A minibinder against a bacterial thioesterase domain

The surface covered by this binder centres on a helix with exposed leucine, glutamine and isoleucine side chains, followed by a loop bearing a threonine. Around it lie a strand and proline-containing stretches near both ends of the chain. The target is a thioesterase domain-containing protein from the Terrabacteria group, and the binder is a helical protein of 82 residues. All structures and binding effects described here come from calculation rather than experiment.

Target sequence: MTEIPGLDGVLGVEHVELTADRVVVRFTIGAQHLQPFGIPHGGTYCTVHESTASLAGQIWLGTQGIVVGTNNSTDFIRQAKVGDTITTTATPIHRGRTQQLWHLESVGPDGKLVAQGQVRLANLDQPVPPEMVAQFEGR

Starting binder: SLAAPYFTVLFLLIFLTAGPRDPNAPAFAKAALRLNFRPDEAEELWRVYEEYAEELKRTGTVDWVEVQRKFREVFEEVMRRR

Folding the sequences together gives this model.
């Protein structure tokens, strides 16, 4: 049974807290998160930051439209290890009619920062029809 | 396909979360269920939605890990019967 289709499912992302003002997810570093030399791929954090912010932005926007990502800036601060559970939190910087900006922080099991950044979203003025559920991963 | 019903469940979580701020969210959640599930399947998933929507209304909060686990559990049961 598939957890989450697509890249978030491959990465083992679990949704811990969902609100319009804060989203928390987590994942545990395994082989699928590694770059070829065996340390965590920085792109893992970019992907999780993108999906976490997109989810938060969509919750905040509700049925008013559809969010898509337009920029992702992620700083890699500290190296995590295989077996570490990483917790990623999105909090809002700005939420307007046409755009949103979200702050992302990823912390390791000791609570120290592993990665941080910002994701910018565009609010598309399109209703959220149910058949577009399969397109949720559109950014 | 199997992916479409799963993404419907994910959007149920979104609409449930947005519901206190967006009065249209329950109608969108119900419509998503009707488009992607048989009536009996949709009713099972809708009961989960209603239970947690009422808890949110009554207490202002829910255990989101448990909500997700419950939706997944009912979804897996529904898909197994296909």

In the starting model, binder helix 1 lays I14 against target L55, Q58 and I59, and D22 in the following loop hydrogen-bonds to target T63. Helix 2 reaches target V128 and P130, while helix 4 meets the target strand at H15 and L18. Each candidate is made from the running best, initially this design, and its mutations are carried forward only if it does better.

1. L10->F, in binder helix 1, is predicted to be damaging. The leucine only grazes target H15, and with phenylalanine the binder has no reliable placement on the target. The ring may be hard to accommodate in this version of the interface, but so faint a contact does not establish a cause.

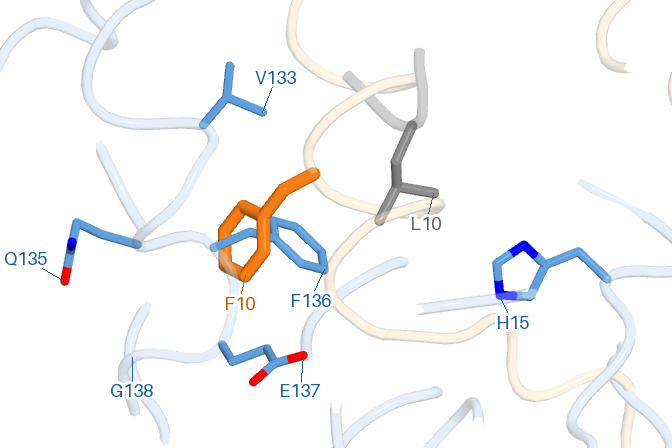
L10->F laid onto the earlier pose near target H15, V133 and F136, with the old side chain gray, the new one orange and target residues blue. In every panel, a dashed line is a polar contact in that particular model; some don't hold up in repeat predictions, and the text doesn't count them.

2. The helix 2 mutation A31->L underperforms in silico. Alanine sits just within reach of target P130, and the leucine candidate cannot be positioned with confidence. A light contact need not mean spare room, and a branched side chain may crowd this spot.

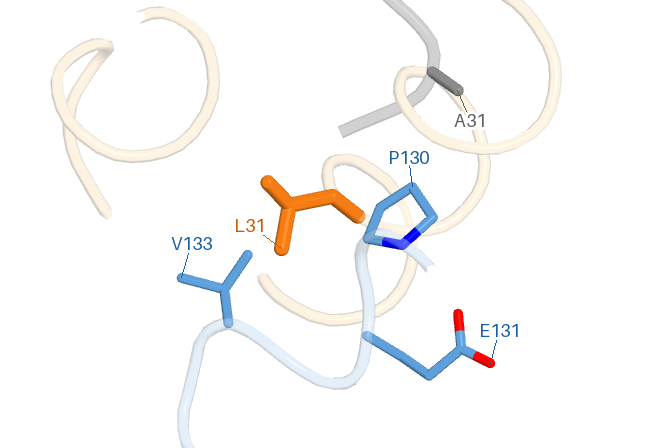
A31->L overlaid on the earlier pose, beside target P130, E131 and V133.

3. D22->T, in the loop after binder helix 1, is predicted to weaken binding. Aspartate hydrogen-bonds to both the backbone and the side chain of target T63, whereas threonine yields no dependable complex. A neutral hydroxyl probably cannot reproduce the way a carboxylate accepts these bonds.

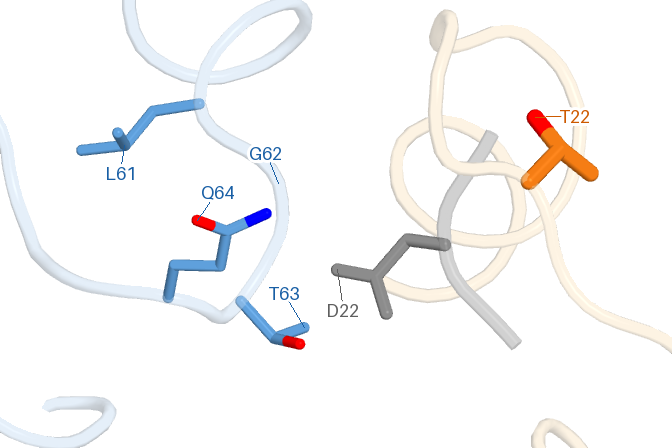
D22->T beside target L61, G62, T63 and Q64.

4. A18->V in helix 1 and R72->H in helix 4 are together predicted to be damaging. The alanine lightly brushes target I59 and G62, and the arginine target E3. The new binding geometry is uncertain. Valine may crowd the end of the target helix, although the effects of the two mutations cannot be separated.

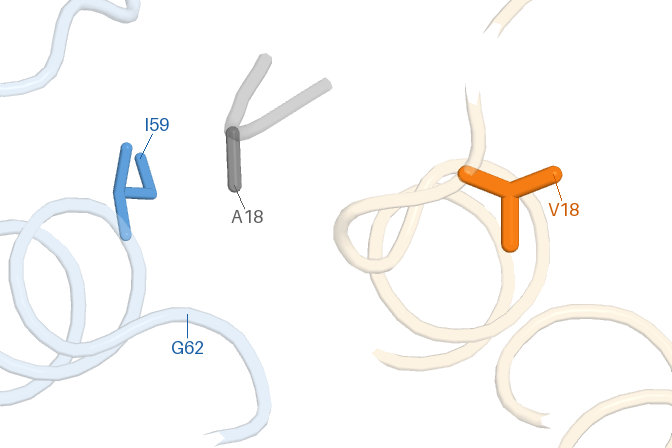
A18->V superimposed on the earlier pose, near target I59 and G62.

5. F7->I, in helix 1, is predicted to be advantageous. Phenylalanine rests against target P5 and V133, while isoleucine makes no persistent contact in this model. One turn along, binder F11 loses target F136 and gains Q58, so removing the ring may let the helix settle differently. This candidate becomes the running best.

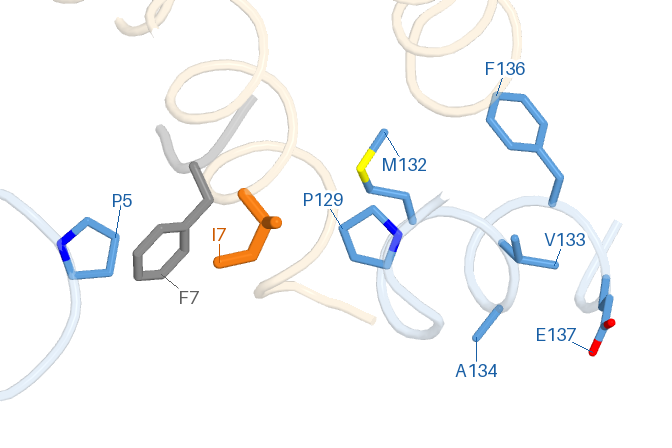
F7->I among target P5, M132, V133 and F136.

6. Combining L10->A with I14->V, both in helix 1, is predicted to weaken binding greatly. Binder L10 has no steady partner on the target, but I14 covers target L55, Q58 and I59. Shortening both leaves no credible bound arrangement. Lost hydrophobic packing is a likely cause, and either mutation could be responsible.

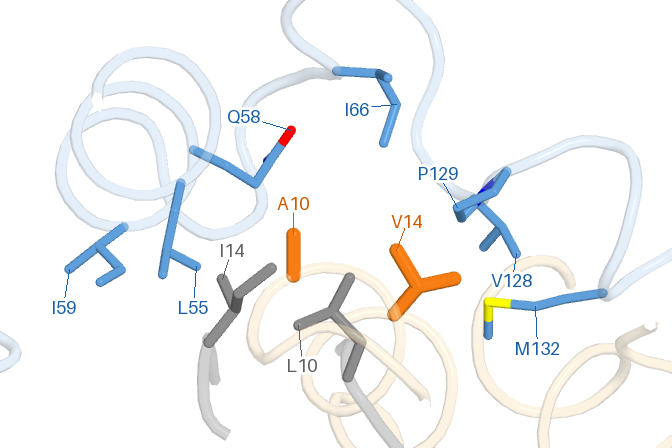
L10->A and I14->V laid onto the earlier pose, with target L55, Q58 and I59.

7. With V65->Y in helix 4, the candidate underperforms badly in silico. Valine skims target E14, H15 and V16, and the tyrosine version finds no well-defined position. The large ring may not fit between this helix and the target strand.

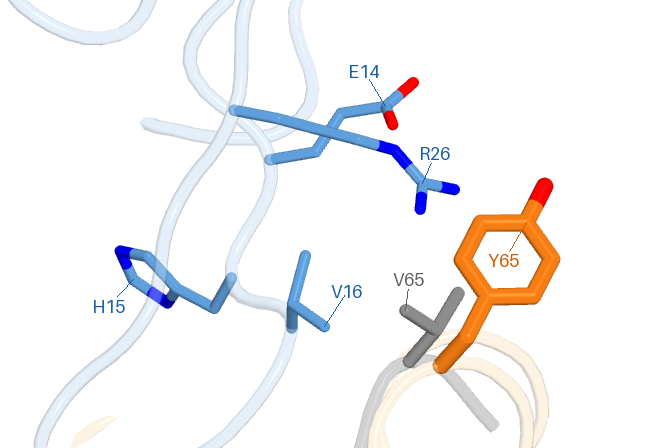
V65->Y facing target E14, H15, V16 and R26.

8. F15->L in helix 1 and F28->L in helix 2 are predicted to be severely damaging as a pair. Both rings lie against target T63, and the model with leucines is unreliable. Hydrophobic character alone appears insufficient, suggesting that the reach or flat shape of a ring matters at one or both positions.

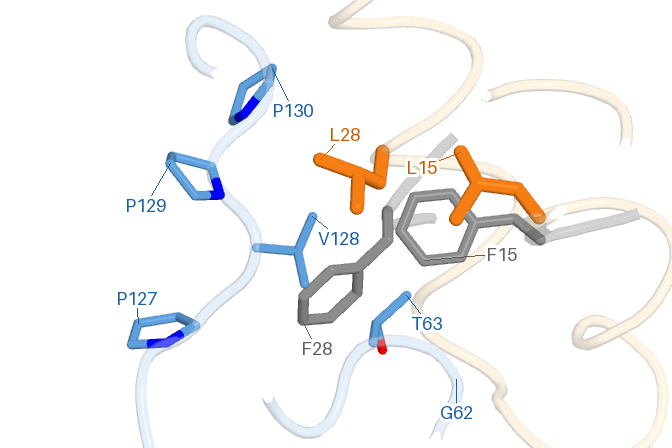
F15->L and F28->L near target T63, V128 and P129.

9. L10->S, in helix 1, is predicted to weaken binding sharply. The leucine has no lasting target contact, yet serine leaves the complex unresolved, so direct contacts do not explain the result. A large nonpolar residue may support the helix or shield neighbouring packing in a way that a small polar one cannot.

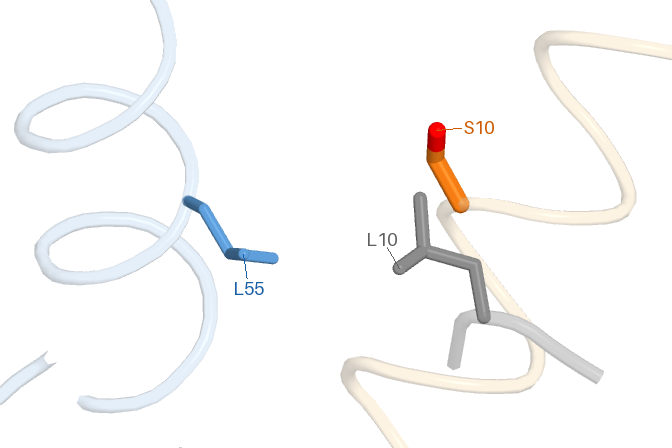
L10->S with target L55.

10. The candidate carrying D22->S in the loop and R72->A in helix 4 underperforms by a wide margin in silico. Aspartate supplies the hydrogen bonds to target T63, while arginine has no regular partner. No trustworthy placement emerges. Suspicion falls on losing the aspartate, given candidate 3, but this pair does not isolate it.

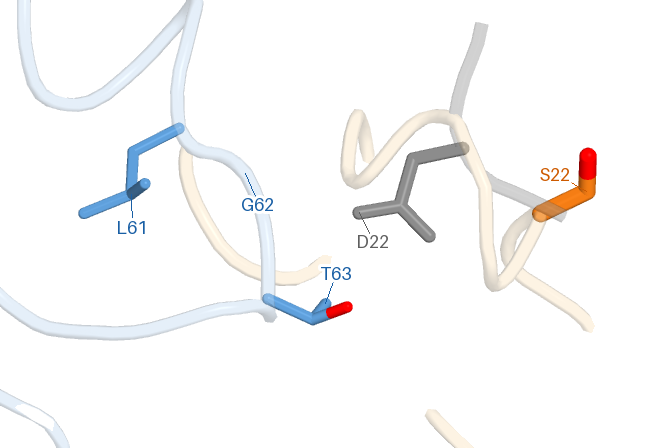
D22->S overlaid on the earlier pose, beside target L61, G62 and T63.

11. F37->E, in the loop after helix 2, is predicted to be highly damaging. Phenylalanine makes no sustained target contact, and the glutamate candidate lacks a convincing bound position. The interface offers no explanation, though the charge may disturb packing within the binder itself.

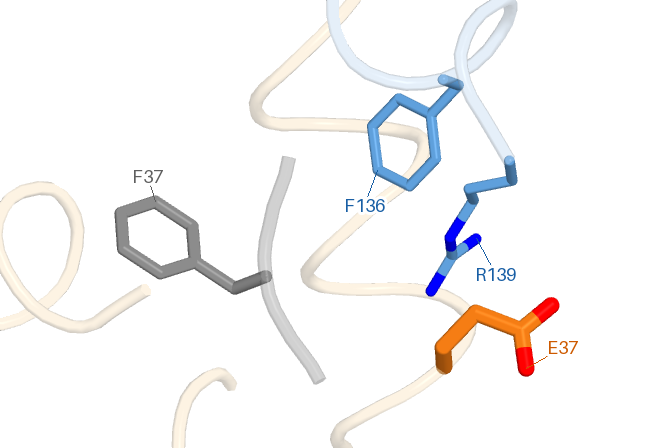
F37->E superimposed on the earlier pose, with target F136 and R139.

12. T17->A, in helix 1, is predicted to strengthen binding greatly. Threonine touches target L18, T19 and I59. Alanine keeps L18 and I59 but releases T19, and neighbouring binder A18 now settles against target I59. The smaller residue, which also favors helical structure, plausibly permits a closer fit. It joins I7 in the running best.

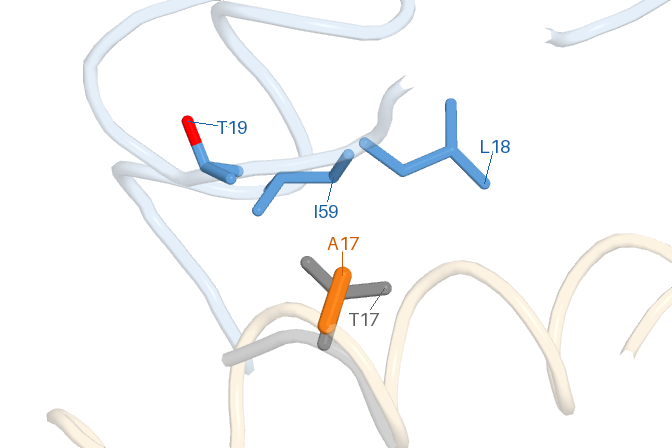
T17->A against target L18, T19 and I59.

13. L10->F, now made in a helix carrying I7 and A17, is predicted to be tolerated, with no clear gain. Leucine only brushes target H15 and L55. Phenylalanine engages target P5 and H15, but binder Y6 loses P5, perhaps an even exchange. The running best keeps leucine, and the contrast with candidate 1 shows how a mutation's effect depends on its surroundings.

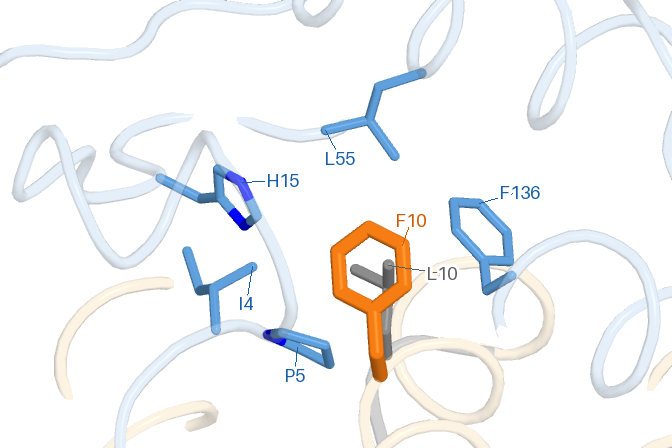
L10->F near target I4, P5, H15 and L55.

14. N36->I, in helix 2, leaves predicted binding about the same. Asparagine has no steady contact, whereas isoleucine reaches target V133, and binder L13 and W64 gain packing against target L18 and V16 respectively. However, binder W64 and Q68 lose their hydrogen bonds to the target strand's backbone. These changes may cancel, and the mutation is not retained.

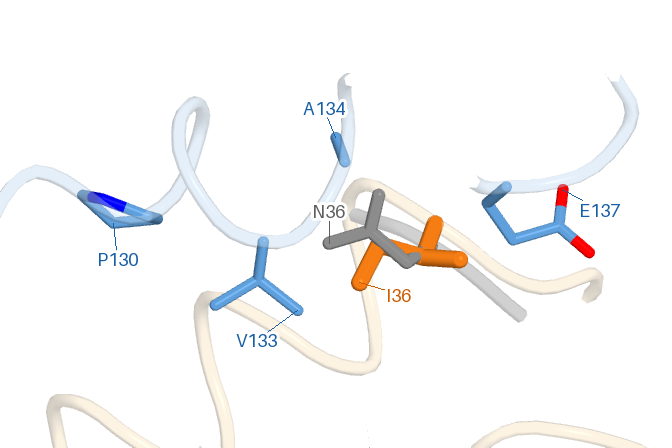
N36->I beside target P130, V133, A134 and E137.

15. The helix 1 mutation I14->E is predicted to be severely damaging. Isoleucine fits against target L55, Q58 and I59, and glutamate gives no reliable complex. Burying a carboxylate on this largely nonpolar patch would probably strip away its water without supplying a compensating charge.

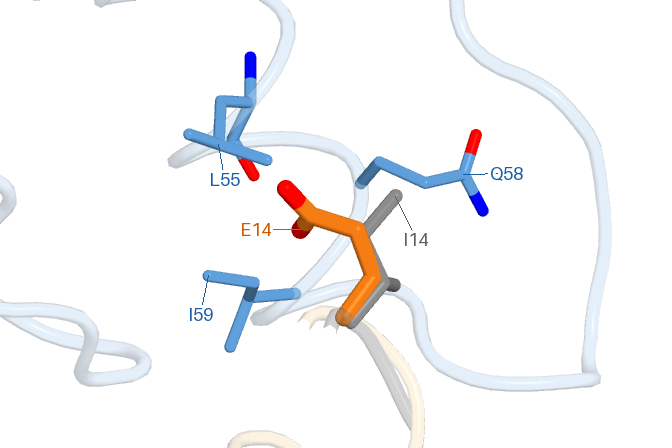
I14->E laid onto the earlier pose, against target L55, Q58 and I59.

16. A17->I in helix 1 and Q68->N in helix 4 together underperform heavily in silico. Isoleucine restores the contact with target T19, and binder A18 loses target I59, reversing the changes seen in candidate 12. The shorter asparagine gives up glutamine's hydrogen bonds to target H15 and only grazes H15 and L18. Added bulk, lost reach or both could account for the decline.

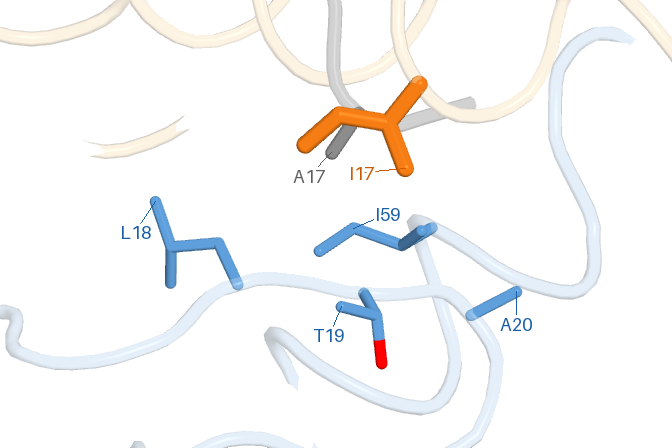
A17->I near target L18, T19, A20 and I59.

17. S1->D at the binder's amino terminus and F11->L in helix 1 are predicted to be tolerated, without improvement. Neither residue at position 1 engages the target. Leucine loses the ring's contacts, now with target V128 and M132. Binder N24 gains target T63, while R21 loses its packing against target W60 and W64 its hydrogen bond to target L18. The contacts do not readily explain the even result, and neither mutation is kept.

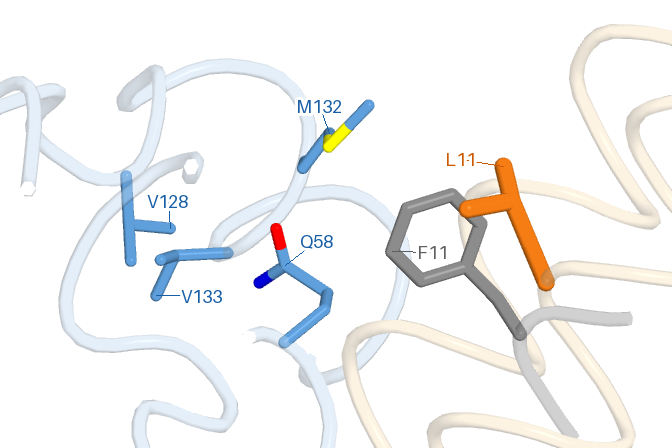
F11->L among target Q58, V128, M132 and V133.

18. D22->Q, in the loop after helix 1, is predicted to weaken binding substantially. The aspartate's hold on target T63 gives way to an uncertain placement. Glutamine can form hydrogen bonds, but it is longer and uncharged. Together with the threonine and serine results, this suggests that the site selects for aspartate's charge, its geometry or both.

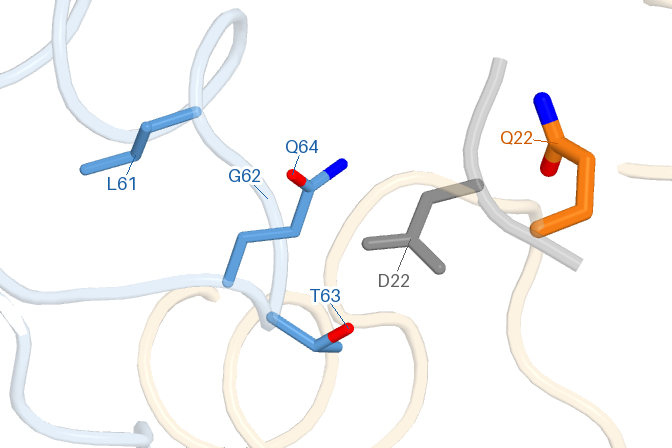
D22->Q overlaid on the earlier pose, beside target G62, T63 and Q64.

19. With F11->W in helix 1 and F28->H in helix 2, the candidate outperforms the running best in silico. Tryptophan keeps target V128 and exchanges M132 for Q58, P129 and P130. Histidine keeps target T63 and adds V128. Binder F15 gains target P129 and N24 gains T63, although W64 loses its hydrogen bond to target L18. Aromatic faces pack well against prolines, which may help here, but neither mutation can be credited alone. Both are retained.

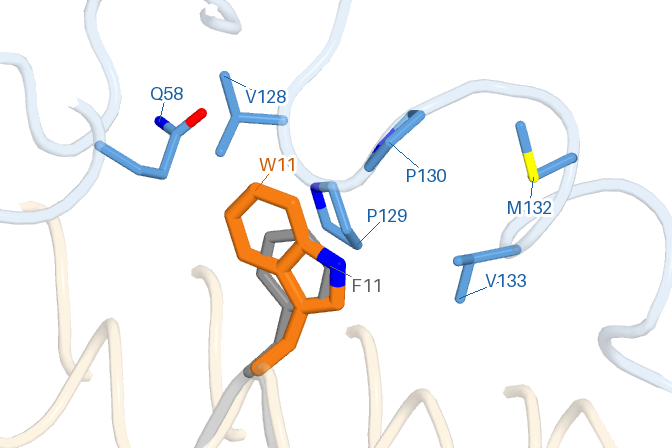
F11->W with target Q58, V128, P129 and P130.

The best design overall is candidate 19, which carries F7->I, F11->W, T17->A and F28->H. It far outperforms the starting binder in silico, and its interface is modelled with confidence.

Final binder: SLAAPYITVLWLLIFLAAGPRDPNAPAHAKAALRLNFRPDEAEELWRVYEEYAEELKRTGTVDWVEVQRKFREVFEEVMRRR

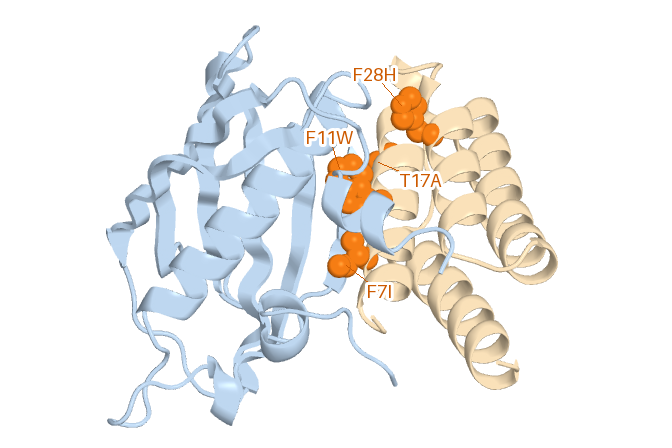
The whole final complex, with the target pale blue, the binder pale orange and side chains that differ from the start as orange spheres.

The predictions favor a close, nonpolar fit over target L55, Q58 and I59, with isoleucine at binder position 14 and small alanines at 17 and probably 18. Polar anchors flank this centre. Binder D22 bonds to target T63 and is preferred to every replacement tried, R21 bonds to the backbone of target W60, and Q68 has the length to reach target H15. Rings at binder positions 11, 15 and 28 cover target T63 and the stretch from V128 to P130, with tryptophan, phenylalanine and histidine the best combination examined.

At the margins of the binder's interface, the predictions favor isoleucine over phenylalanine at 7, a large hydrophobic residue at 10 and the original phenylalanine at 37. They argue against negative charge at 14 or 37, added bulk at 17, 31 or 65, and replacing the rings at both 15 and 28 with leucine.